A phenylalanine in a surface loop is the landmark of this site on ClpS, a cyanobacterial adapter protein of the ATP-dependent Clp protease. The binder was a 120-residue nanobody, numbered here sequentially along its chain. Nothing was measured: every structure and outcome below is a computed prediction.

Target sequence: MSTSISTIEKPSVSTVRKIAPRYRVLLHNDDFNSMEYVVEALIETVPSLTAPQAIDIMMQTHNTGIGLVIVCEMEHAEFYCEGLKGKGLTSTIEPEE

Starting nanobody: QVQLVETGGGLVQAGGSLRLSCAASGNISSIDEMGWFRQAPGKQRELVAAIQPGYPPRYADSVKGRFTISRDNTKGSVYLQMNSLKPEDTAVYYCAAKAEIGPRVVEVYWGRGTQVTVSS

Predicted starting complex, target first:
Amino acid sequence: MSTSISTIEKPSVSTVRKIAPRYRVLLHNDDFNSMEYVVEALIETVPSLTAPQAIDIMMQTHNTGIGLVIVCEMEHAEFYCEGLKGKGLTSTIEPEE
Amino acid sequence: QVQLVETGGGLVQAGGSLRLSCAASGNISSIDEMGWFRQAPGKQRELVAAIQPGYPPRYADSVKGRFTISRDNTKGSVYLQMNSLKPEDTAVYYCAAKAEIGPRVVEVYWGRGTQVTVSS
Repeated sequence: MSTSISTIEKPSVSTVRKIAPRYRVLLHNDDFNSMEYVVEALIETVPSLTAPQAIDIMMQTHNTGIGLVIVCEMEHAEFYCEGLKGKGLTSTIEPEE
Repeated sequence: QVQLVETGGGLVQAGGSLRLSCAASGNISSIDEMGWFRQAPGKQRELVAAIQPGYPPRYADSVKGRFTISRDNTKGSVYLQMNSLKPEDTAVYYCAAKAEIGPRVVEVYWGRGTQVTVSS
């Protein structure tokens, strides 16, 4: 079981985290896949996402070029990223920092 | 840059077969996924089949069991074997390639299309 604690950005005292480093799973826009397909692929790949969350991620990706799918530890991030790529979506991971 | 050239389209009777080919040139090492789309008059362009290394091919439900996509891993060429063709398969077929051209930068390239006409 992993425990996550949100890091506080910039104006606050930093809290030392004792759990595994976290990674962002990102979705990138492309012309290949329909909006409906993207939502379906997100829900199938990342079971913790609700349909409204998947729609929001798809819309953010469409409107800005990039969407944040989830933040999780490295092994899960790699697993989700590979799952999204296997469904033909464009996905990357990066450290949350 | 990637350039795509489709060949193999034509007129065929219902129940017949065609094989489409797509040759890629240019920076083909950047290509991640290739696929075939089609667009019939008055209809939206739809995915027919797509393939990327290390993953099973994807197919539209309407073509499963009749069409097979394959790829020459060394040349960046992609093929679509179309069997048991139906009049509703009549469309312009486009080859497409999804390429990673930089960090977090993906570009999709399209061919000019090849006409497939299936007569009854």

In the starting model, the ring of that target residue, Phe32, lay among the nanobody's Glu33, Phe37, Ala96, Lys98 and Val108. CDR2 reached the helical part of the site, including the target's Tyr37 and Lys85, while CDR3 ran past the target's Asp30 and Thr90 to His28 on a strand. This design began as the running best, and each variant was built on the running best of the moment and compared with it.

The first variant had arginine in place of Gly35 in CDR1 and phenylalanine in place of Tyr55 in CDR2. It ranked lower, and no reliable binding pose emerged. Gly35 had only grazed the target's Phe32, while Tyr55 had rested on the target's Gly86 and hydrogen-bonded to Glu82. Arginine may have crowded the ring, and phenylalanine lacks the hydroxyl for that hydrogen bond, but the two effects could not be separated.

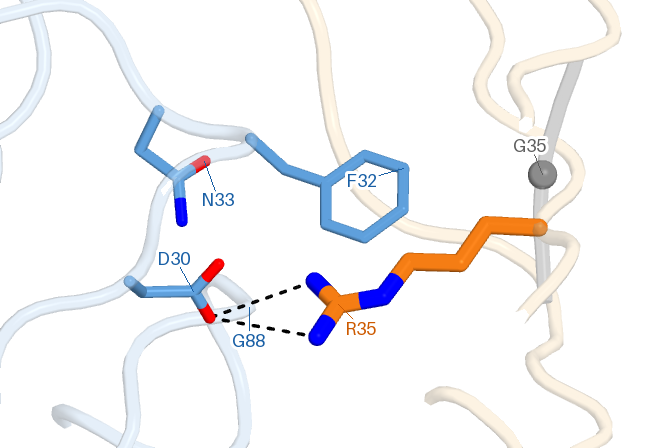
Arginine in place of Gly35 near the target's Phe32, with the old side chain in gray, the new one in orange and target residues in blue. The close-ups each come from a single predicted structure, whose polar contacts are dashed; some don't hold up in repeat predictions, and the text doesn't count them.

With valine in place of Arg58 in CDR2 and threonine in place of Val106 in CDR3, predicted affinity fell sharply. Arg58 had hydrogen-bonded to the target's Asn33 and Tyr37 and leaned on Lys87, and Val106 had lain against the target's Thr90. The variant could not be placed with confidence. Threonine keeps roughly the shape of valine, so losing arginine's long polar side chain seemed the likelier cause.

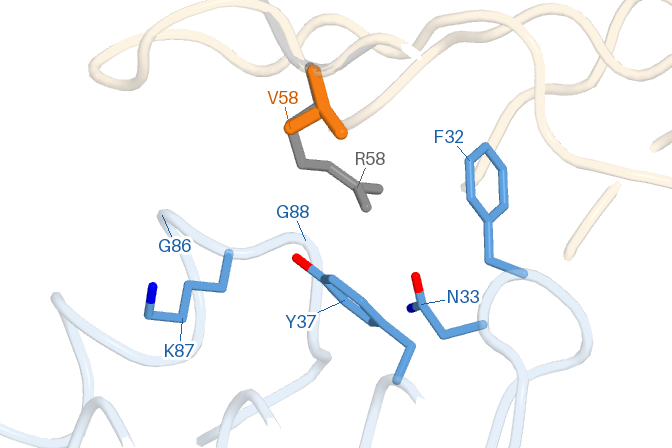
Valine in place of Arg58, overlaid on the earlier pose, with the target's Asn33, Tyr37 and Lys87.

Glycine in place of Ala50 in CDR2 left the ranking about where it was. The alanine methyl group had merely brushed the target's Phe32, and glycine made no lasting contact. The binder's Arg58 also stopped leaning on the target's Lys87. Neither contact appeared to contribute much, and the starting design remained the running best.

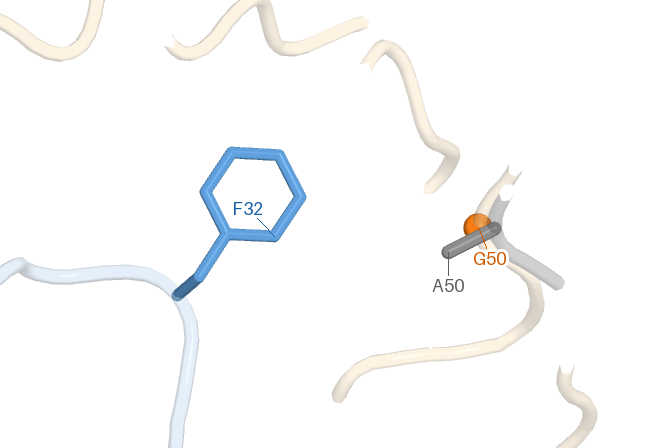
Glycine in place of Ala50, beside the target's Phe32.

Tryptophan in place of Arg104 in CDR3 made little difference to predicted affinity. Arginine had lain against the target's His28 and formed a salt bridge with Glu94. Tryptophan kept the His28 contact and traded the salt bridge for packing against the target's Thr92. Either the exchange was even or neither side chain added much, and the replacement was not kept.

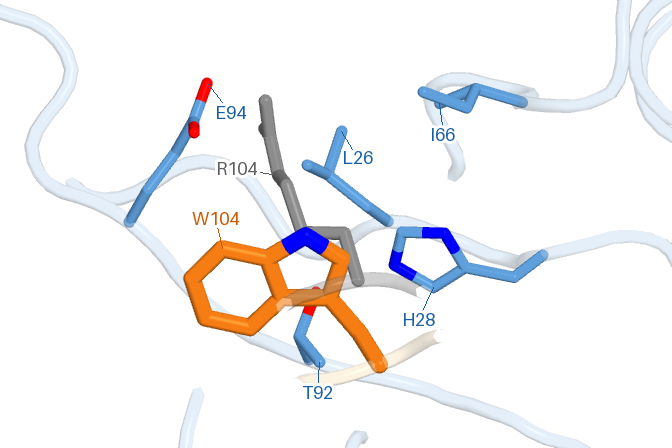
Tryptophan in place of Arg104, with the target's His28, Thr92 and Glu94.

A variant with glutamine in place of Arg58 ranked far lower and had no dependable pose. Glutamine can form hydrogen bonds, but it is shorter than arginine and uncharged. Polarity alone was evidently not enough, perhaps because reaching both Asn33 and Tyr37 on the target took the length and breadth of arginine's guanidinium-tipped side chain.

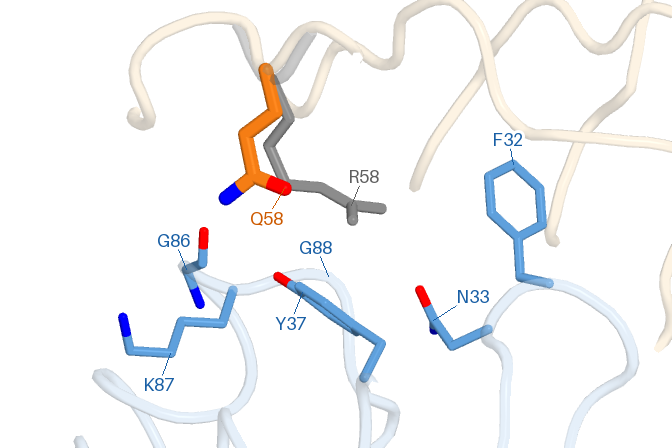
Glutamine in place of Arg58, superimposed on the earlier pose near the target's Asn33 and Tyr37.

Isoleucine in place of Tyr55 lowered predicted affinity, and the pose became uncertain. Glycine has no side chain, so the target's Gly86 leaves a flat patch of helix on which a ring can lie. Branched isoleucine probably covered that patch less well, and it had no way to hydrogen-bond to the target's Glu82.

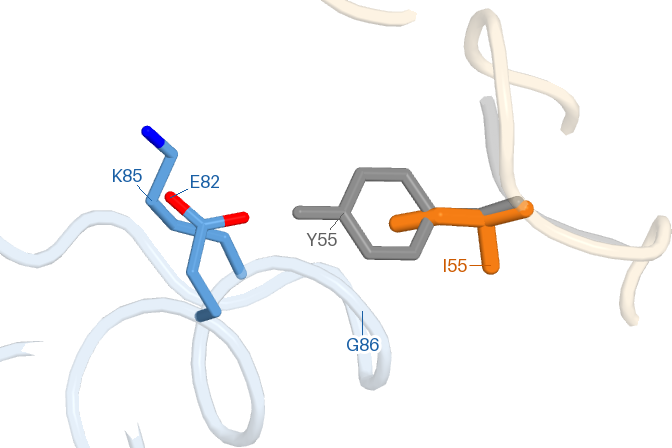
Isoleucine in place of Tyr55, set on the earlier pose beside the target's Glu82, Lys85 and Gly86.

Leucine in place of Gln52 together with lysine in place of Arg58, both in CDR2, ranked lower and gave no trustworthy pose. Gln52 had hydrogen-bonded to the backbone of the target's Lys85, which a leucine side chain cannot do. Lysine kept arginine's charge and much of its length, which might explain why the drop was milder than with glutamine at 58. Neither replacement was tested alone.

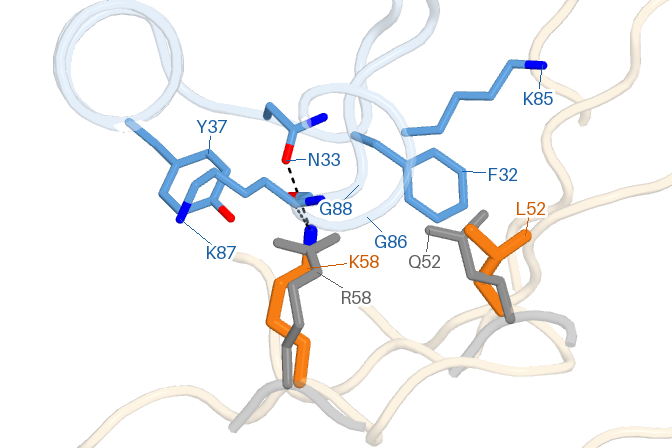
Leucine in place of Gln52 and lysine in place of Arg58, with the target's Asn33, Tyr37 and Lys85.

When leucine stood in place of Arg58 as the only change, predicted affinity was much lower. No convincing complex formed in the model. Leucine could mimic the nonpolar stem of arginine, but it offered the target's Asn33 and Tyr37 no hydrogen bonds, suggesting that the polar tip was what counted.

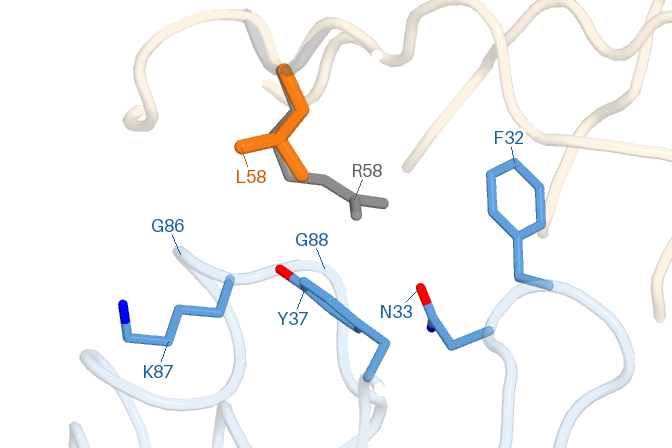
Leucine in place of Arg58, laid over the earlier pose near the target's Asn33, Tyr37 and Lys87.

Leucine in place of Lys98 in CDR3 brought a large decrease in predicted affinity, with no settled pose. Lysine had used its whole length: its stem lay against the target's Phe32, while its amino group formed a salt bridge with Asp30 and hydrogen bonds to Thr90 and the backbone of Gly88. Leucine might still have touched the ring, but would presumably have left those polar groups without a partner.

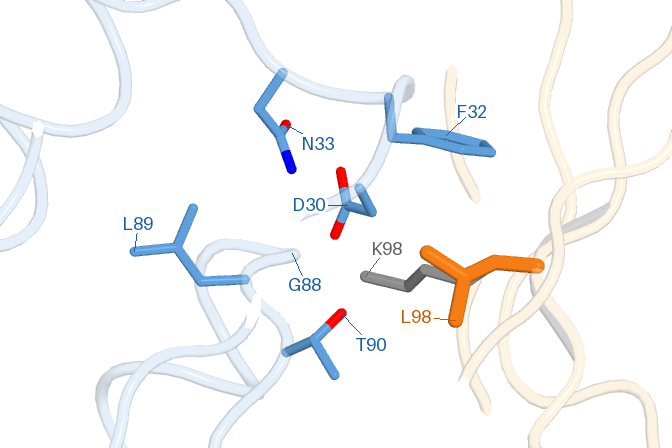
Leucine in place of Lys98, overlaid on the earlier pose among the target's Asp30, Phe32, Gly88 and Thr90.

The next variant combined arginine in place of Gln52 with leucine in place of Arg58, and it ranked far lower. Its position on the target was unresolved. Leucine at 58 had caused a large drop by itself, so little could be learned about position 52, except that an arginine there did not compensate for the one removed.

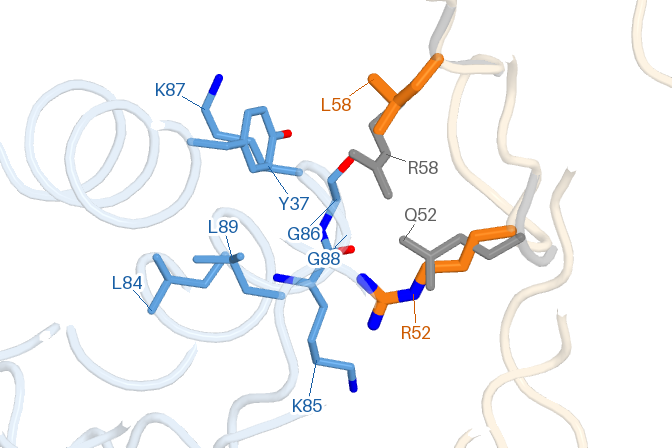
Arginine in place of Gln52 and leucine in place of Arg58, shown on the earlier pose with the target's Tyr37, Lys85 and Lys87.

With glycine in place of Arg104, predicted affinity increased. The side-chain packing on the target's His28 and the salt bridge to Glu94 disappeared, and the binder's backbone hydrogen-bonded to His28 instead. Nearby, Val106 gained contact with the target's Asp30, while Arg58 lost touch with Lys87 and Ala96 with Phe32. Small, flexible glycine may have let CDR3 settle closer to the strand, and the salt bridge had proved dispensable. This variant became the running best.

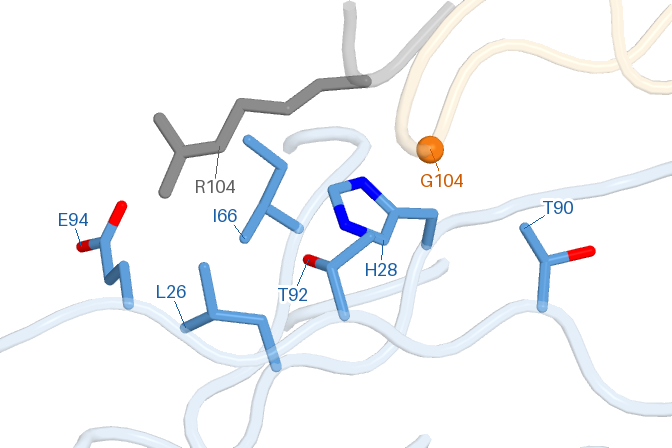
Glycine in place of Arg104, with the target's His28, Thr92 and Glu94.

Isoleucine in place of Glu33 in CDR1, along with tyrosine in place of Val105 in CDR3, ranked higher. Glutamate had touched the target's Phe32, whereas isoleucine packed against both Phe32 and Gly88. The binder's Leu47 and Ala50 also closed on the ring, and Lys98 showed the hydrogen bond to the target's Thr90 seen at the start. Position 105 made no consistent contact before or after. A nonpolar neighbor should suit an aromatic ring better than a carboxylate, which points to isoleucine, though an indirect effect of tyrosine could not be excluded. Both replacements joined Gly104 in the new running best.

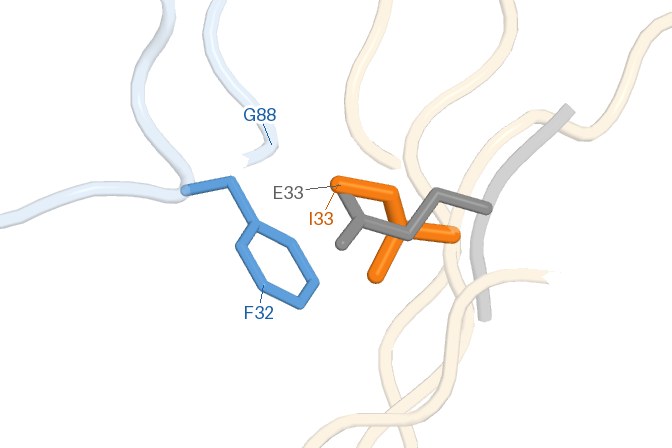
Isoleucine in place of Glu33, next to the target's Phe32 and Gly88.

Predicted affinity was lower with tryptophan in place of Tyr55. By now the tyrosine rested on the target's Gly86 without its earlier hydrogen bond to Glu82, and tryptophan rested on Gly86 too. The contacts therefore did not explain the decrease, although the larger ring may have fitted less comfortably.

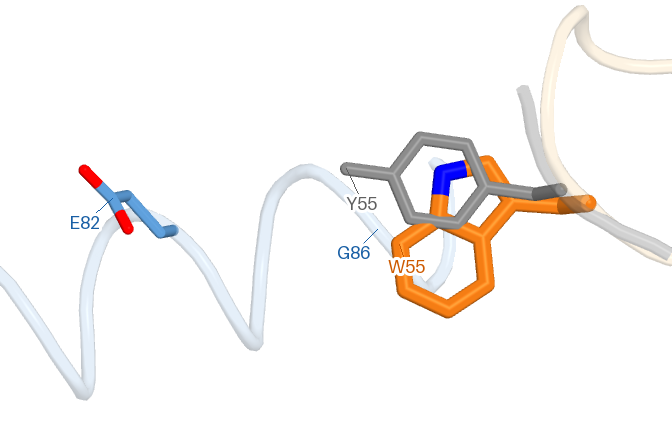
Tryptophan in place of Tyr55, with the target's Glu82 and Gly86.

Tyrosine in place of Arg58 ranked far below the running best and yielded no credible pose. In the running best, arginine hydrogen-bonded to the target's Asn33 and packed against Tyr37. Tyrosine can in principle do both, but its rigid, neutral ring probably could not follow the path of the flexible, charged side chain.

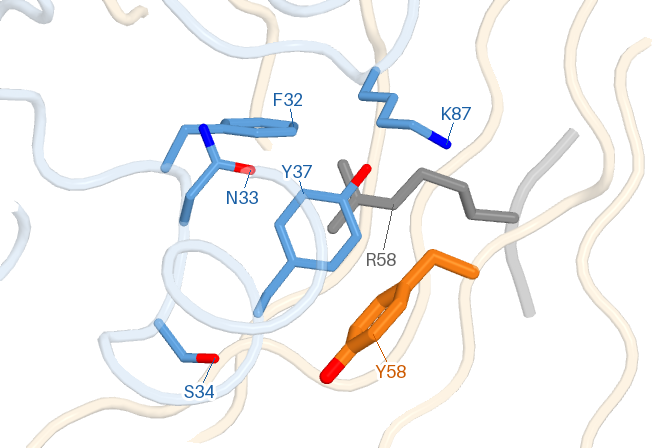
Tyrosine in place of Arg58, near the target's Asn33 and Tyr37.

Putting tyrosine in place of Val106 decreased predicted affinity. Valine had touched the target's Asp30 and Thr90, but tyrosine kept only Thr90, and the binder's Val108 lost its contact with the target's Asp31. The bulky ring may have pushed this stretch of CDR3 away from the target loop.

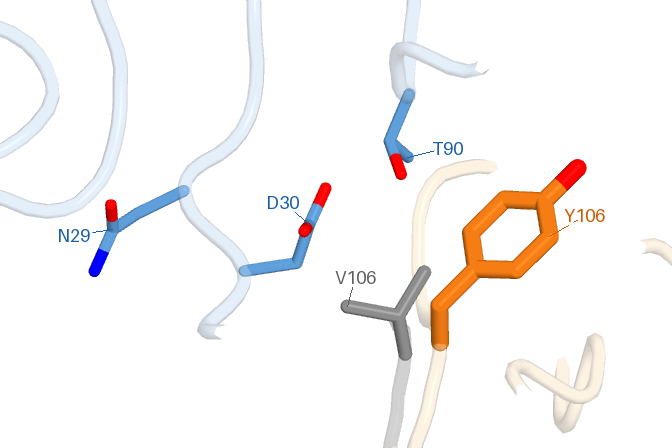
Tyrosine in place of Val106, with the target's Asn29, Asp30 and Thr90.

With glutamate in place of Lys98, the design ranked much lower and could not be positioned reliably. The replacement put a negative charge where lysine had paired with the target's Asp30, and a carboxylate cannot donate a hydrogen bond to the backbone of Gly88. Together with the leucine result, this suggested that the spot called for a positively charged donor.

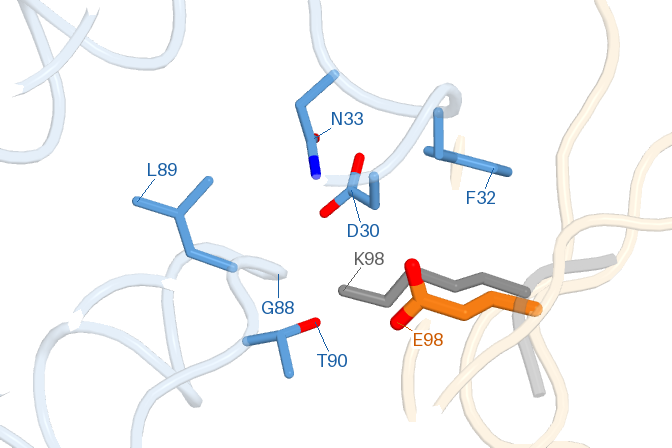
Glutamate in place of Lys98, superimposed on the earlier pose with the target's Asp30, Phe32, Gly88 and Thr90.

Serine in place of Gly104 gave a lower predicted affinity. It packed against the target's His28, as arginine and tryptophan had, and the backbone hydrogen bond was gone. Even a small side chain seemed enough to prevent the close approach, or the backbone shape, that glycine allowed.

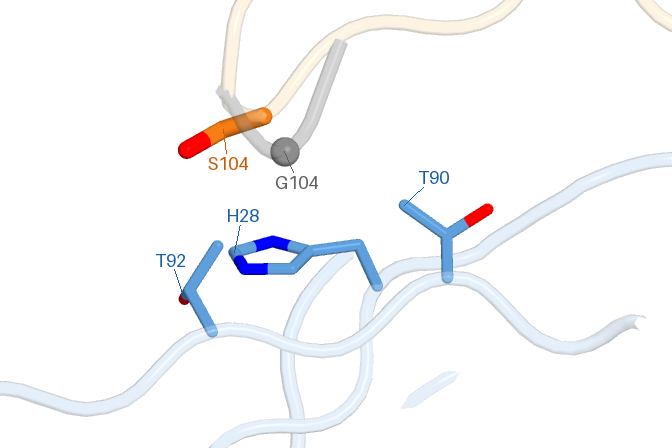
Serine in place of Gly104, beside the target's His28, Thr90 and Thr92.

Threonine in place of Val106, this time alone, ranked about level with the running best and was not kept. It held the contact with the target's Thr90 and lost the one with Asp30. Since tyrosine had lost that same contact and ranked lower, size probably mattered more here than polarity or the Asp30 contact itself. The result also supported attributing the earlier paired drop to valine at 58, although the surrounding design had since changed.

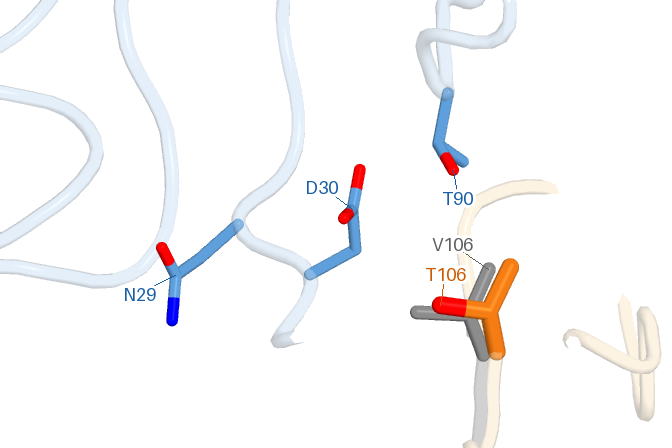
Threonine in place of Val106, with the target's Asn29, Asp30 and Thr90.

The best design overall carried Ile33, Gly104 and Tyr105. It ranked far higher than the starting nanobody, though its interface was predicted with only moderate confidence.

Final nanobody: QVQLVETGGGLVQAGGSLRLSCAASGNISSIDIMGWFRQAPGKQRELVAAIQPGYPPRYADSVKGRFTISRDNTKGSVYLQMNSLKPEDTAVYYCAAKAEIGPGYVEVYWGRGTQVTVSS

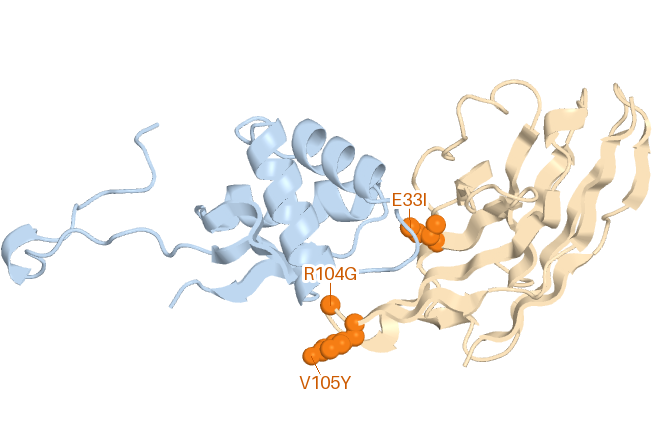
The whole final complex, with the target in pale blue, the nanobody in pale orange and the side chains that differ from the start as orange spheres.

Taken together, the predictions favored a binder that surrounded the target's Phe32 with nonpolar groups and held on either side of it through long, positively charged side chains. Ile33, Phe37, Leu47, Ala50, Ala96 and Val108 of the binder lined the ring, although the benefit of Ile33 was never separated from that of Tyr105. Lys98 served the target's Asp30, Gly88 and Thr90, and Arg58 served Asn33 and Tyr37. These two positions were the ones to leave alone, since every single replacement at either sharply reduced predicted affinity.

Toward the edges, the predictions favored tyrosine at 55 over the target's Gly86, glycine at 104 with its backbone against His28, and a compact valine or threonine at 106 beside Thr90. Gln52 kept its hydrogen bond to the backbone of the target's Lys85, but its importance was not tested in isolation. The changes to avoid were a neutral side chain at 58, a nonpolar or acidic one at 98, isoleucine or tryptophan at 55, a side chain at 104 and a bulky ring at 106.